The target is an SCP domain-containing protein from Propionibacteriaceae: MNRSGKSLVSTAIASAVLGVASMSAPVASAAVQEMNPQEQEVLRLVNVERAKAGCGPVAENPALASSARAHSTDMAQNNYFSHTSQDGRSPFERMRAAGYTGSRMAENIAAGQPTPAAVMESWMNSAGHRANILNCAYTDLGVGYATGGQYGTYWTQNFGG

The starting binder is a nanobody (VHH): QVQLVETGGGSVQAGDSLTLSCAASERISSIYVMGWYRQVPGKEREPVAALWIKYDYTNYADSVEGRFTISRDNAKNTMYLRMSSLKPEDTAVYYCAAVRRGGWPDEIDYWGQGTQVTVSS

Here is the predicted structure of the unmutated complex.
């Protein structure tokens, strides 16, 4: 005899699977601009130095990271080295444009250093750069690393608090 | 105070090689980074090469990579720039630069007087 009846229901129930599909929802966290290994190591080394000085740690801030990464990339691609970008913006204007809202801001830059350890050594042996790293009032950091350009590497730290 | 003295500049033909020297007044093993810059009249100095002493690492500007080699001789307290396959565009005054401690390139402490390199076509 024939089949019958079997076709029906099958379909509707399959959907029960799927609260599962909602797994993709956490995209927002992935979009939060993963630090590359060089940027991660700079953050770690900054907090090593801050701990030695008795400061609280800084945390990665997405707006500051976006600002710092963009500035390092811009310097590398356009072969300049300056706190003032070629469109005339200061570090503070770039950080604000990226969405940072803290009242304290500072920037350190460097170019040519081959590793995070090298760039941290350069900055810690510079009184002005060291003062930014060891300012206990900062709570936020963004790090930007780029390759290319006349110096081969470009590094930016944007501090906030 | 570190004093830096460049030598070895001169006039050569396109395709020739030339080696510049930068003698330092103290041991280069105590210097964090040394490098070469060049300047064409009417333009800003531009980086050419750097030698990161502690890290034994070198980097080069794109325009010279593969043609120029930076090196050192610790016993003579001297850094070198071997320039091969020279082009008329390499014509400039070449300066050596150093940072004993501190930021690079924004805190260069010491500059040489410069040596002229002229490359004829």
């Amino acid at each position: 005899m024939n089949r019958s009846g079997k076709s029906l229901v099958s379909t509707a129930i399959a959907s029960a699977v799927l609260g599962v599909a909602s797994m993709s929802a956490p995209v927002a966290s992935a979009a939060v601009q993963e630090m590359n290994p060089q940027e991660q190591e700079v953050l770690r080394l900054v907090n090593v130095e801050r701990a030695k000085a008795g400061c609280g740690p800084v945390a990665e801030n997405p707006a500051l990271a976006s600002s710092a990464r963009a500035h390092s990339t811009d310097m590398a691609q356009n072969n300049y080295f300056s706190h003032t970008s070629q469109d005339g913006r200061s570090p503070f204007e770039r950080m604000r444009a990226a969405g940072y809202t803290g009242s304290r801001m500072a920037e350190n830059i460097a170019a040519g250093q081959p590793t995070p350890a090298a760039v941290m050594e350069s900055w810690m042996n510079s009184a002005g750069h060291r003062a930014n790293i060891l300012n206990c009032a900062y709570t936020d950091l963004g790090v930007g690393y780029a390759t290319g350009g006349q110096y081969g590497t470009y590094w930016t730290q944007n501090f906030g608090g | 105070q570190v004093q830096l003295v460049e030598t070895g500049g001169g006039s050569v033909q396109a395709g020739d090689s030339l080696t510049l020297s930068c003698a330092a007044s103290e041991r280069i093993s105590s210097i964090y980074v040394m490098g070469w810059y060049r300047q064409v009249p009417g333009k800003e100095r531009e980086p050419v090469a750097a030698l990161w002493i502690k890290y034994d690492y070198t980097n080069y500007a794109d325009s010279v990579e593969g043609r120029f080699t930076i090196s050192r001789d610790n016993a003579k307290n001297t850094m070198y720039l071997r320039m091969s396959s020279l082009k008329p565009e390499d014509t400039a005054v070449y300066y050596c630069a150093a940072v004993r401690r501190g930021g690079w390139p924004d805190e260069i402490d010491y500059w040489g007087q410069g040596t002229q390199v002229t490359v004829s076509s």

The site combines a target strand (Ile109 to Ala111), the loop after it (Gly112 to Thr115) and a helical surface bearing Ala117, Ala118, Glu121, Ser122, Trp123, Asn125 and His129. Phe81, Ser126 and Gly149 to Tyr151 complete it. Both chains are numbered sequentially, with no antibody numbering scheme. All complexes here are models, and all outcomes are computed from them, not measured. Each mutant is made from, and compared with, the best design so far, called the incumbent.

What does histidine in place of Tyr57 do, where the binder's CDR2 rests against target Pro114?

Result: The mutant outperforms the starting design in silico and becomes the incumbent. His57 lies against the same proline, so a smaller ring seems sufficient, although the contacts do not explain the gain.

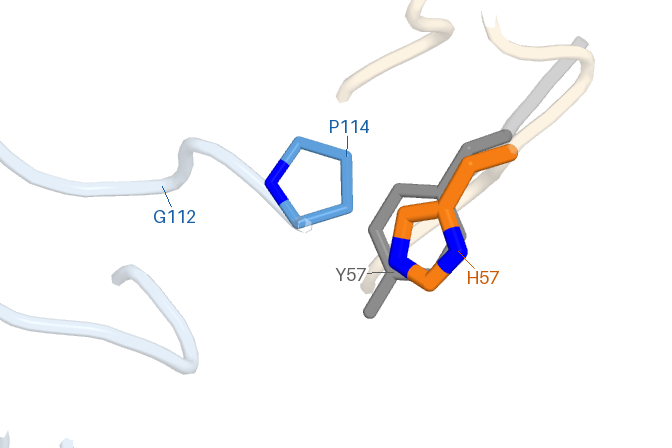
Histidine in place of Tyr57 near target Gly112 and Pro114, with the old side chain gray, the new one orange and target residues blue. These views use one predicted model apiece and draw its polar contacts as dashes; a bond that most other predictions lack is treated as absent in the text.

What about phenylalanine in place of Tyr55, a CDR2 residue that covers target Pro114 and Ala118 and hydrogen-bonds to Glu121?

Result: The calculation disfavors the swap. Lacking the hydroxyl, Phe55 keeps only the Ala118 contact, and binder Tyr32 loses its hydrogen bond to target Ser122. The cost may come from these losses together.

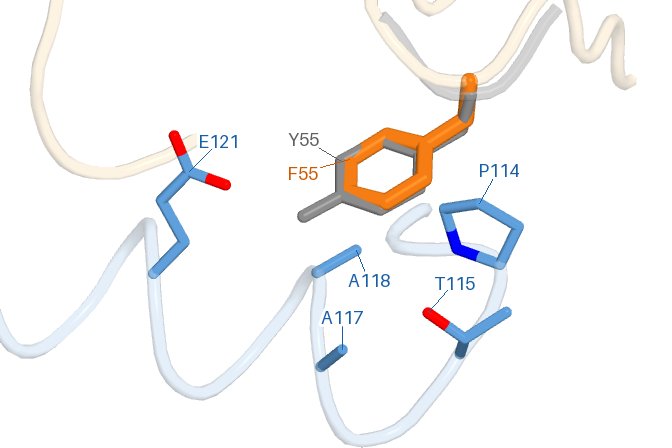
Phenylalanine in place of Tyr55, with target Pro114, Ala118 and Glu121.

In CDR3, Gly102 only grazes target Ser122 and Asn125. What happens with lysine in its place?

Result: This mutant underperforms badly in silico, and the model cannot place it reliably on the target. The loop may need glycine's small size or backbone freedom here, but there are no dependable contacts to show which.

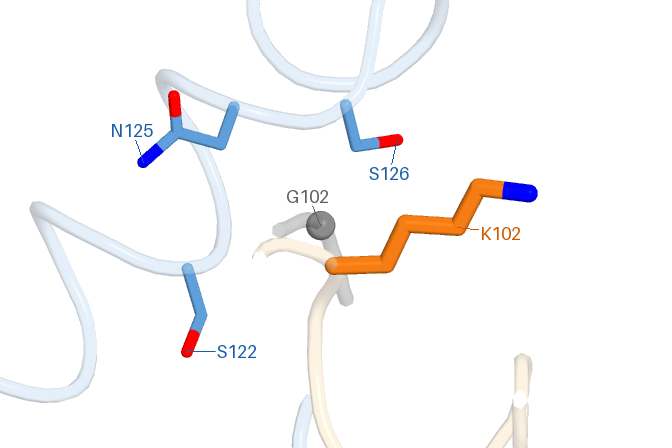
Lysine in place of Gly102, with target Ser122, Asn125 and Ser126.

Tyr32 in CDR1 leans on target Glu121 and Ser122, and hydrogen-bonds to Ser122 and the Ala118 backbone. How does phenylalanine in its place fare?

Result: The swap is predicted to be helpful, and Phe32 joins His57 in the incumbent. The ring keeps its packing while giving up the hydrogen bonds, and the backbone of binder Gly102 now bonds to target Ser122. Removing the hydroxyl plausibly frees that serine to pair with CDR3.

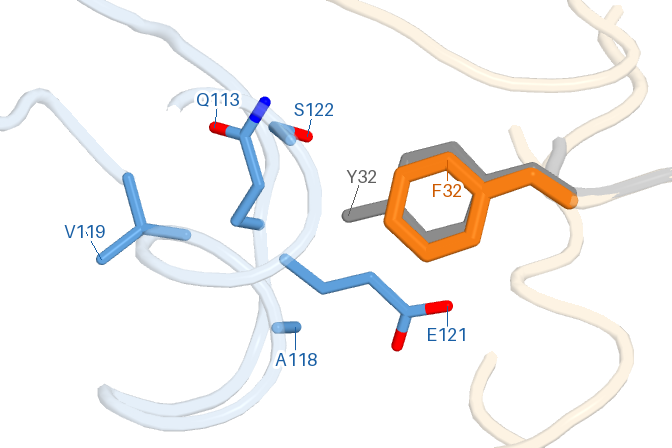
Phenylalanine in place of Tyr32, with target Ala118, Glu121 and Ser122.

What follows from leucine in place of Lys54, the CDR2 residue that forms a salt bridge with target Glu121?

Result: The calculation strongly disfavors it and yields no trustworthy arrangement of the complex. Leucine cannot offset the glutamate's negative charge, which suggests that the salt bridge helps position the binder on the helix.

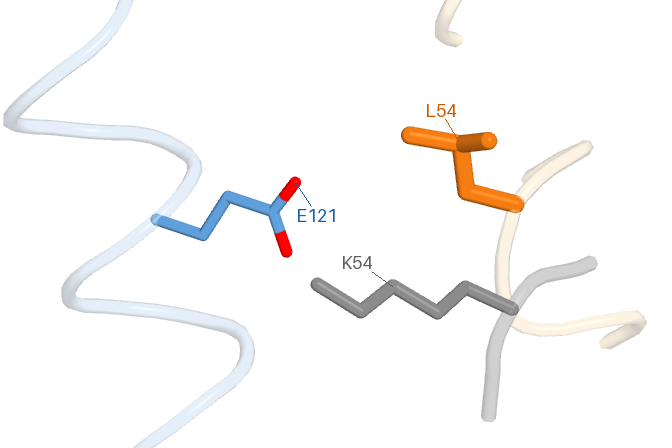
Leucine in place of Lys54, with target Glu121.

In the incumbent, Tyr55 now touches target Pro114, Ala117 and Ala118 and still hydrogen-bonds to Glu121. What does valine in its place do?

Result: It is predicted to be very harmful. Val55 finds no lasting contact, the binder shifts on the target, and binder Glu107 stops packing against target Ser126. A short, branched side chain probably cannot span the surface that the ring covers.

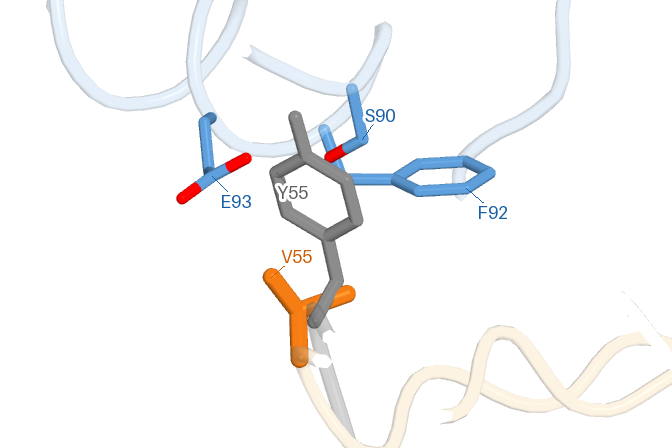
Valine in place of Tyr55, with the old binder laid onto the new pose and target Ser90, Phe92 and Glu93 drawn.

And leucine in place of Tyr55, facing the same target proline, alanines and glutamate?

Result: The mutant underperforms in silico, though less severely than the valine version. Leu55 reaches Pro114 but loses the helix contacts. Hydrophobic character alone appears not to replace a broad, flat ring.

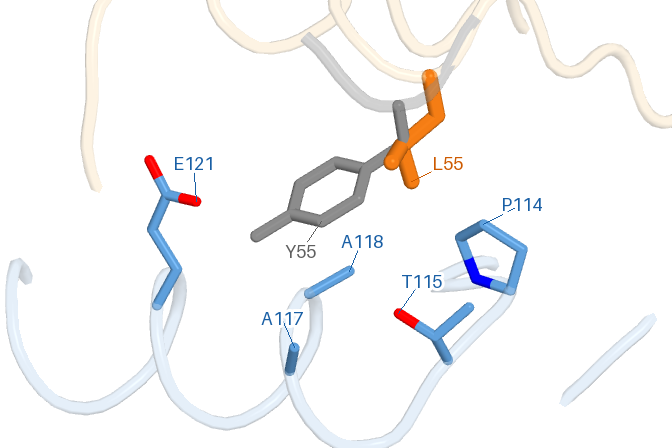
Leucine in place of Tyr55, with target Pro114, Ala117, Ala118 and Glu121.

How does phenylalanine in place of Tyr55 fare on that patch now that the binder carries Phe32?

Result: This time the swap is predicted to be harmless, with no clear gain, so the incumbent keeps tyrosine. Phe55 sits against target Ala117 and Ala118 without bonding to Glu121. In this background the ring seems to matter more than the hydroxyl, a reminder that a swap's effect can depend on the rest of the binder.

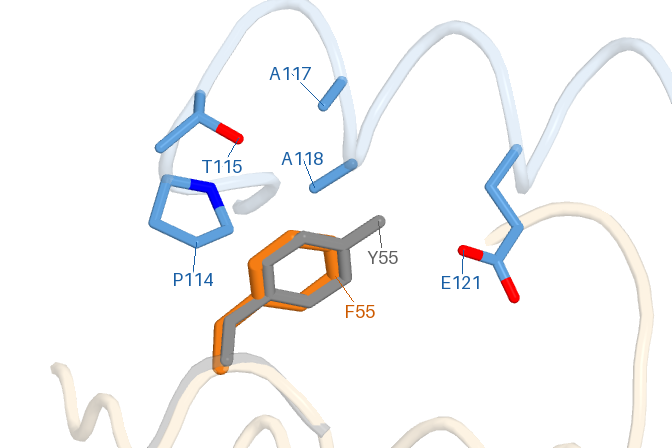
Phenylalanine in place of Tyr55, with target Pro114, Ala117, Ala118 and Glu121.

What about proline in place of Gly103, a CDR3 residue that just brushes target Ser122 and Ser126?

Result: The calculation disfavors it heavily. Pro103 packs against both serines, but binder Gly102 loses its bond to target Ser122, binder Trp104 its backbone pairing with target Ala111, and binder Glu107 its packing against target Ser126. Proline's constrained backbone probably pulls its neighbors out of position.

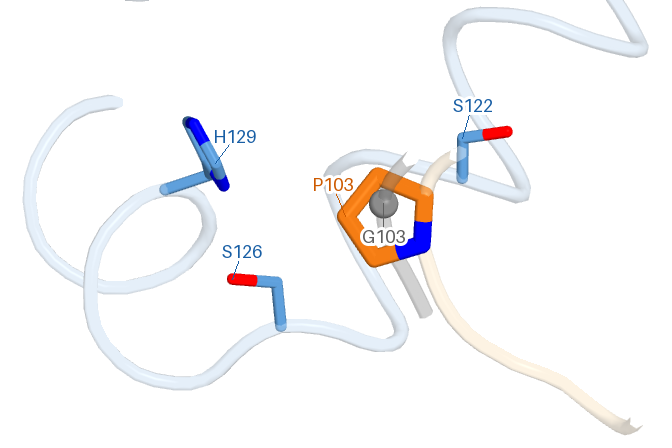
Proline in place of Gly103, with target Ser122, Ser126 and His129.

What does asparagine in place of Gly103 do beside those same target serines?

Result: It is favored by the calculation, and the incumbent now carries Phe32, His57 and Asn103. The asparagine hydrogen-bonds to target Ser122 and the Ile109 backbone, and nestles against Ala110 and His129. Binder Asp106 gives up a hydrogen bond to target His129, and binder Glu107 its packing against target Ser126. A compact amide linking the target's strand and helix apparently outweighs those losses.

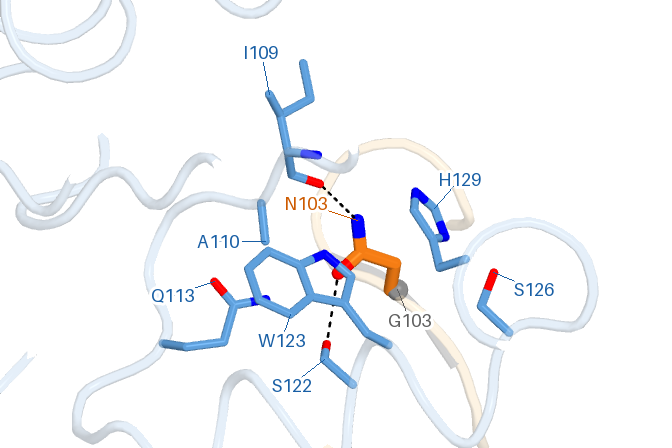
Asparagine in place of Gly103, with target Ile109, Ala110, Ser122 and His129.

Asn59 in CDR2 hydrogen-bonds to the target backbone at Gly112 and Tyr151. What happens with lysine in its place?

Result: The swap is predicted to be harmful. Lys59 rests against target Pro114 and makes neither bond. A short amide likely fits between these backbone groups better than a long, flexible, charged chain.

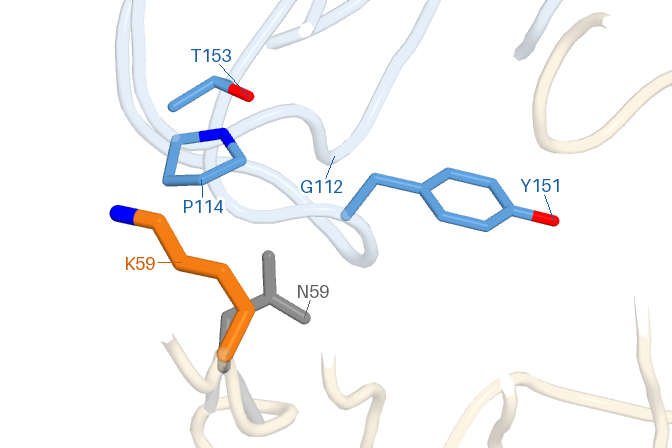
Lysine in place of Asn59, with target Gly112, Pro114 and Tyr151.

Trp104 in CDR3 packs against target Tyr151, while its backbone bonds to target Gln113 and the Ala111 backbone. How does methionine in its place fare?

Result: The mutant underperforms by a wide margin in silico. Met104 retains all those contacts, while target Ser122 gains packing from binder Asn103 and loses its bond to binder Gly102. This hardly explains so large a drop, though the bulky indole may help hold the loop's shape.

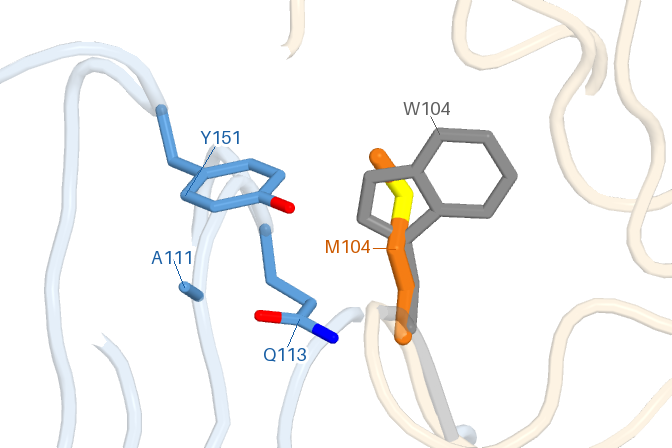
Methionine in place of Trp104, with target Ala111, Gln113 and Tyr151.

What about glutamine in place of Asn103, which bonds to target Ile109 and Ser122 and touches Ala110 and His129?

Result: The calculation strongly disfavors the swap. Gln103 keeps the Ile109 and Ala110 contacts, leaves His129, and bonds to target Trp123 instead of Ser122. Binder Ala61 and Asp62 pick up target Gln150 and Gly149, respectively. However, binder Trp104 loses its pairing with target Ala111, and binder Tyr37 and Arg101 lose their packing against target Tyr151 and Asn125. An extra methylene seems enough to disturb the wider interface.

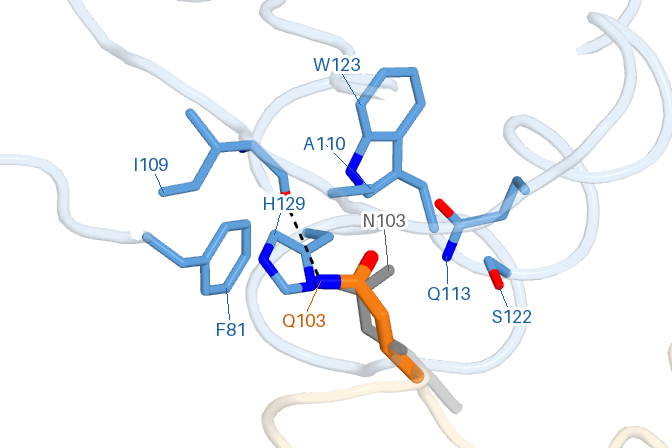
Glutamine in place of Asn103, with target Ile109, Ala110, Ser122 and Trp123.

Pro105 in CDR3 sits among target Phe81, Ala111 and Tyr151. What does valine in its place do?

Result: It is predicted to be very harmful. Val105 touches the same residues, yet binder Trp104 no longer pairs with target Ala111, binder Asn59 loses its bond to target Gly112, and binder Asn103 comes away from target His129. Proline probably supplies a backbone shape as well as a nonpolar surface.

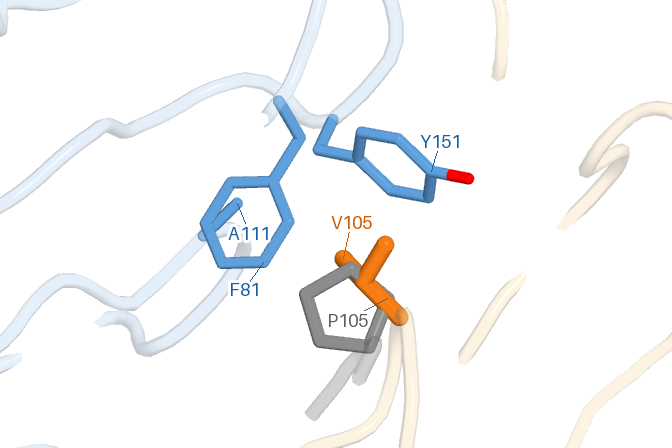
Valine in place of Pro105, with target Phe81, Ala111 and Tyr151.

What happens with glutamine in place of Gly102, whose backbone now hydrogen-bonds to target Ser122?

Result: In silico the mutant greatly underperforms the incumbent, and its position on the target is uncertain. Neutral glutamine fares as poorly as lysine, so the likelier problem is bulk or backbone geometry, not charge.

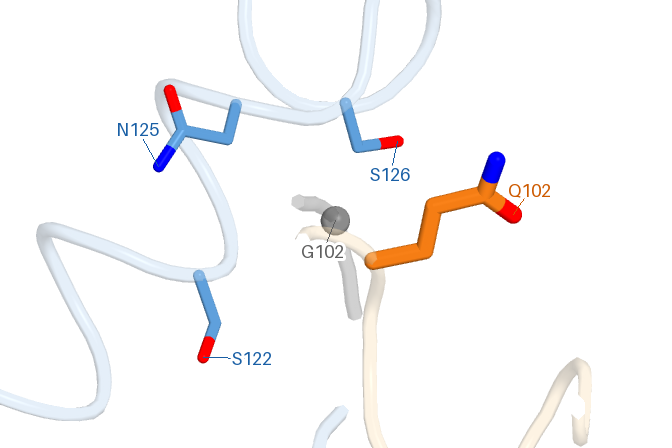
Glutamine in place of Gly102, with target Ser122, Asn125 and Ser126.

How does lysine in place of Phe32 fare, where the CDR1 ring lies against target Glu121 and Ser122?

Result: It is sharply disfavored by the calculation. Lys32 forms no salt bridge with Glu121 and merely skims target Asn125. Other contacts rearrange, with binder Tyr55 trading target Ala117 for Pro114 and binder Tyr37 losing its packing against target Tyr151. This position appears to need a ring's packing surface, despite the nearby negative charge.

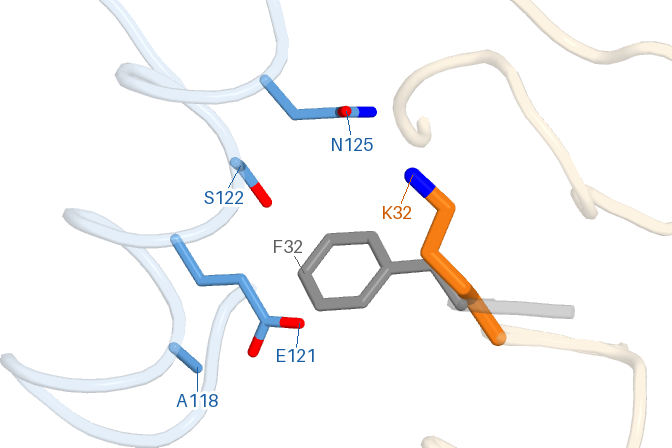
Lysine in place of Phe32, with target Glu121, Ser122 and Asn125.

Trp52 in CDR2 lies along target Gly112, Gln113 and Pro114, and hydrogen-bonds to the Gly112 backbone. What follows from arginine in its place?

Result: The swap is predicted to do great harm. Arg52 leaves that loop for a salt bridge with target Glu121. CDR3 makes new backbone bonds to target Ser122 and Asn125, but binder Tyr55, Asn59 and Arg101 each lose a contact. A new charge pair seemingly cannot make up for the indole's fit along the loop.

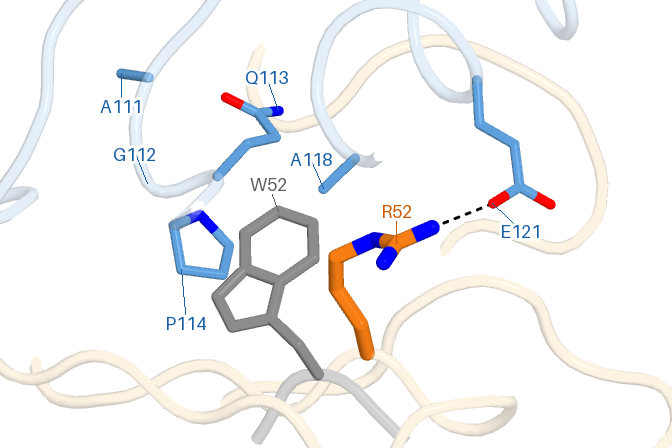
Arginine in place of Trp52, with target Gly112, Gln113, Pro114 and Glu121.

What does isoleucine in place of Arg101 do, where the CDR3 arginine both packs against and hydrogen-bonds to target Asn125?

Result: The mutant underperforms severely in silico. Ile101 still touches Asn125, but the hydrogen bond is gone. The target's amide probably calls for a long, polar partner.

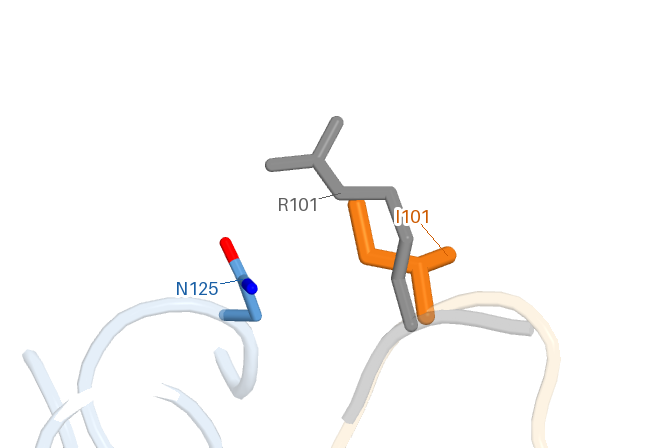
Isoleucine in place of Arg101, with target Asn125.

The best design overall carries phenylalanine in place of Tyr32, histidine in place of Tyr57 and asparagine in place of Gly103. It far outperforms the starting design in silico, and its interface is modeled with confidence.

Its sequence is: QVQLVETGGGSVQAGDSLTLSCAASERISSIFVMGWYRQVPGKEREPVAALWIKYDHTNYADSVEGRFTISRDNAKNTMYLRMSSLKPEDTAVYYCAAVRRGNWPDEIDYWGQGTQVTVSS

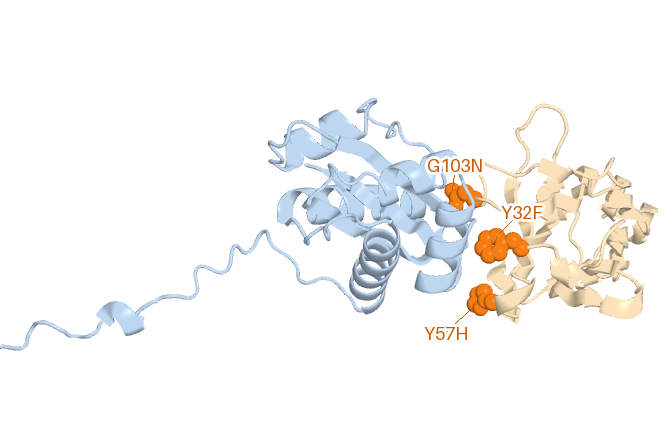
The whole final complex, with the target pale blue, the binder pale orange and the side chains that differ from the start as orange spheres.

What, then, does this target want from a binder? Along the target helix, the predictions favor aromatic rings at binder positions 32 and 55: phenylalanine at 32, and tyrosine at 55, where phenylalanine also serves once Phe32 is present. They favor polar partners there too, with Lys54 for target Glu121 and Arg101 for target Asn125. Binder Trp52, His57 and Asn59 suit the target loop from Gly112 to Pro114. The binder's framework residues Tyr37 and Pro47 meet target Tyr151, though no mutant tests them.

In CDR3, the predictions favor a precise fit: glycine at 102, asparagine at 103 to link the target's strand and helix, and Trp104 and Pro105 beside target Ala111 and Tyr151. They disfavor long side chains at 102, proline or a longer amide at 103, lysine at 59, and nonpolar replacements at 54 and 101. They also count against giving up the rings at 32, 52, 55, 104 and 105, even when the replacement adds a salt bridge or touches the same target residues.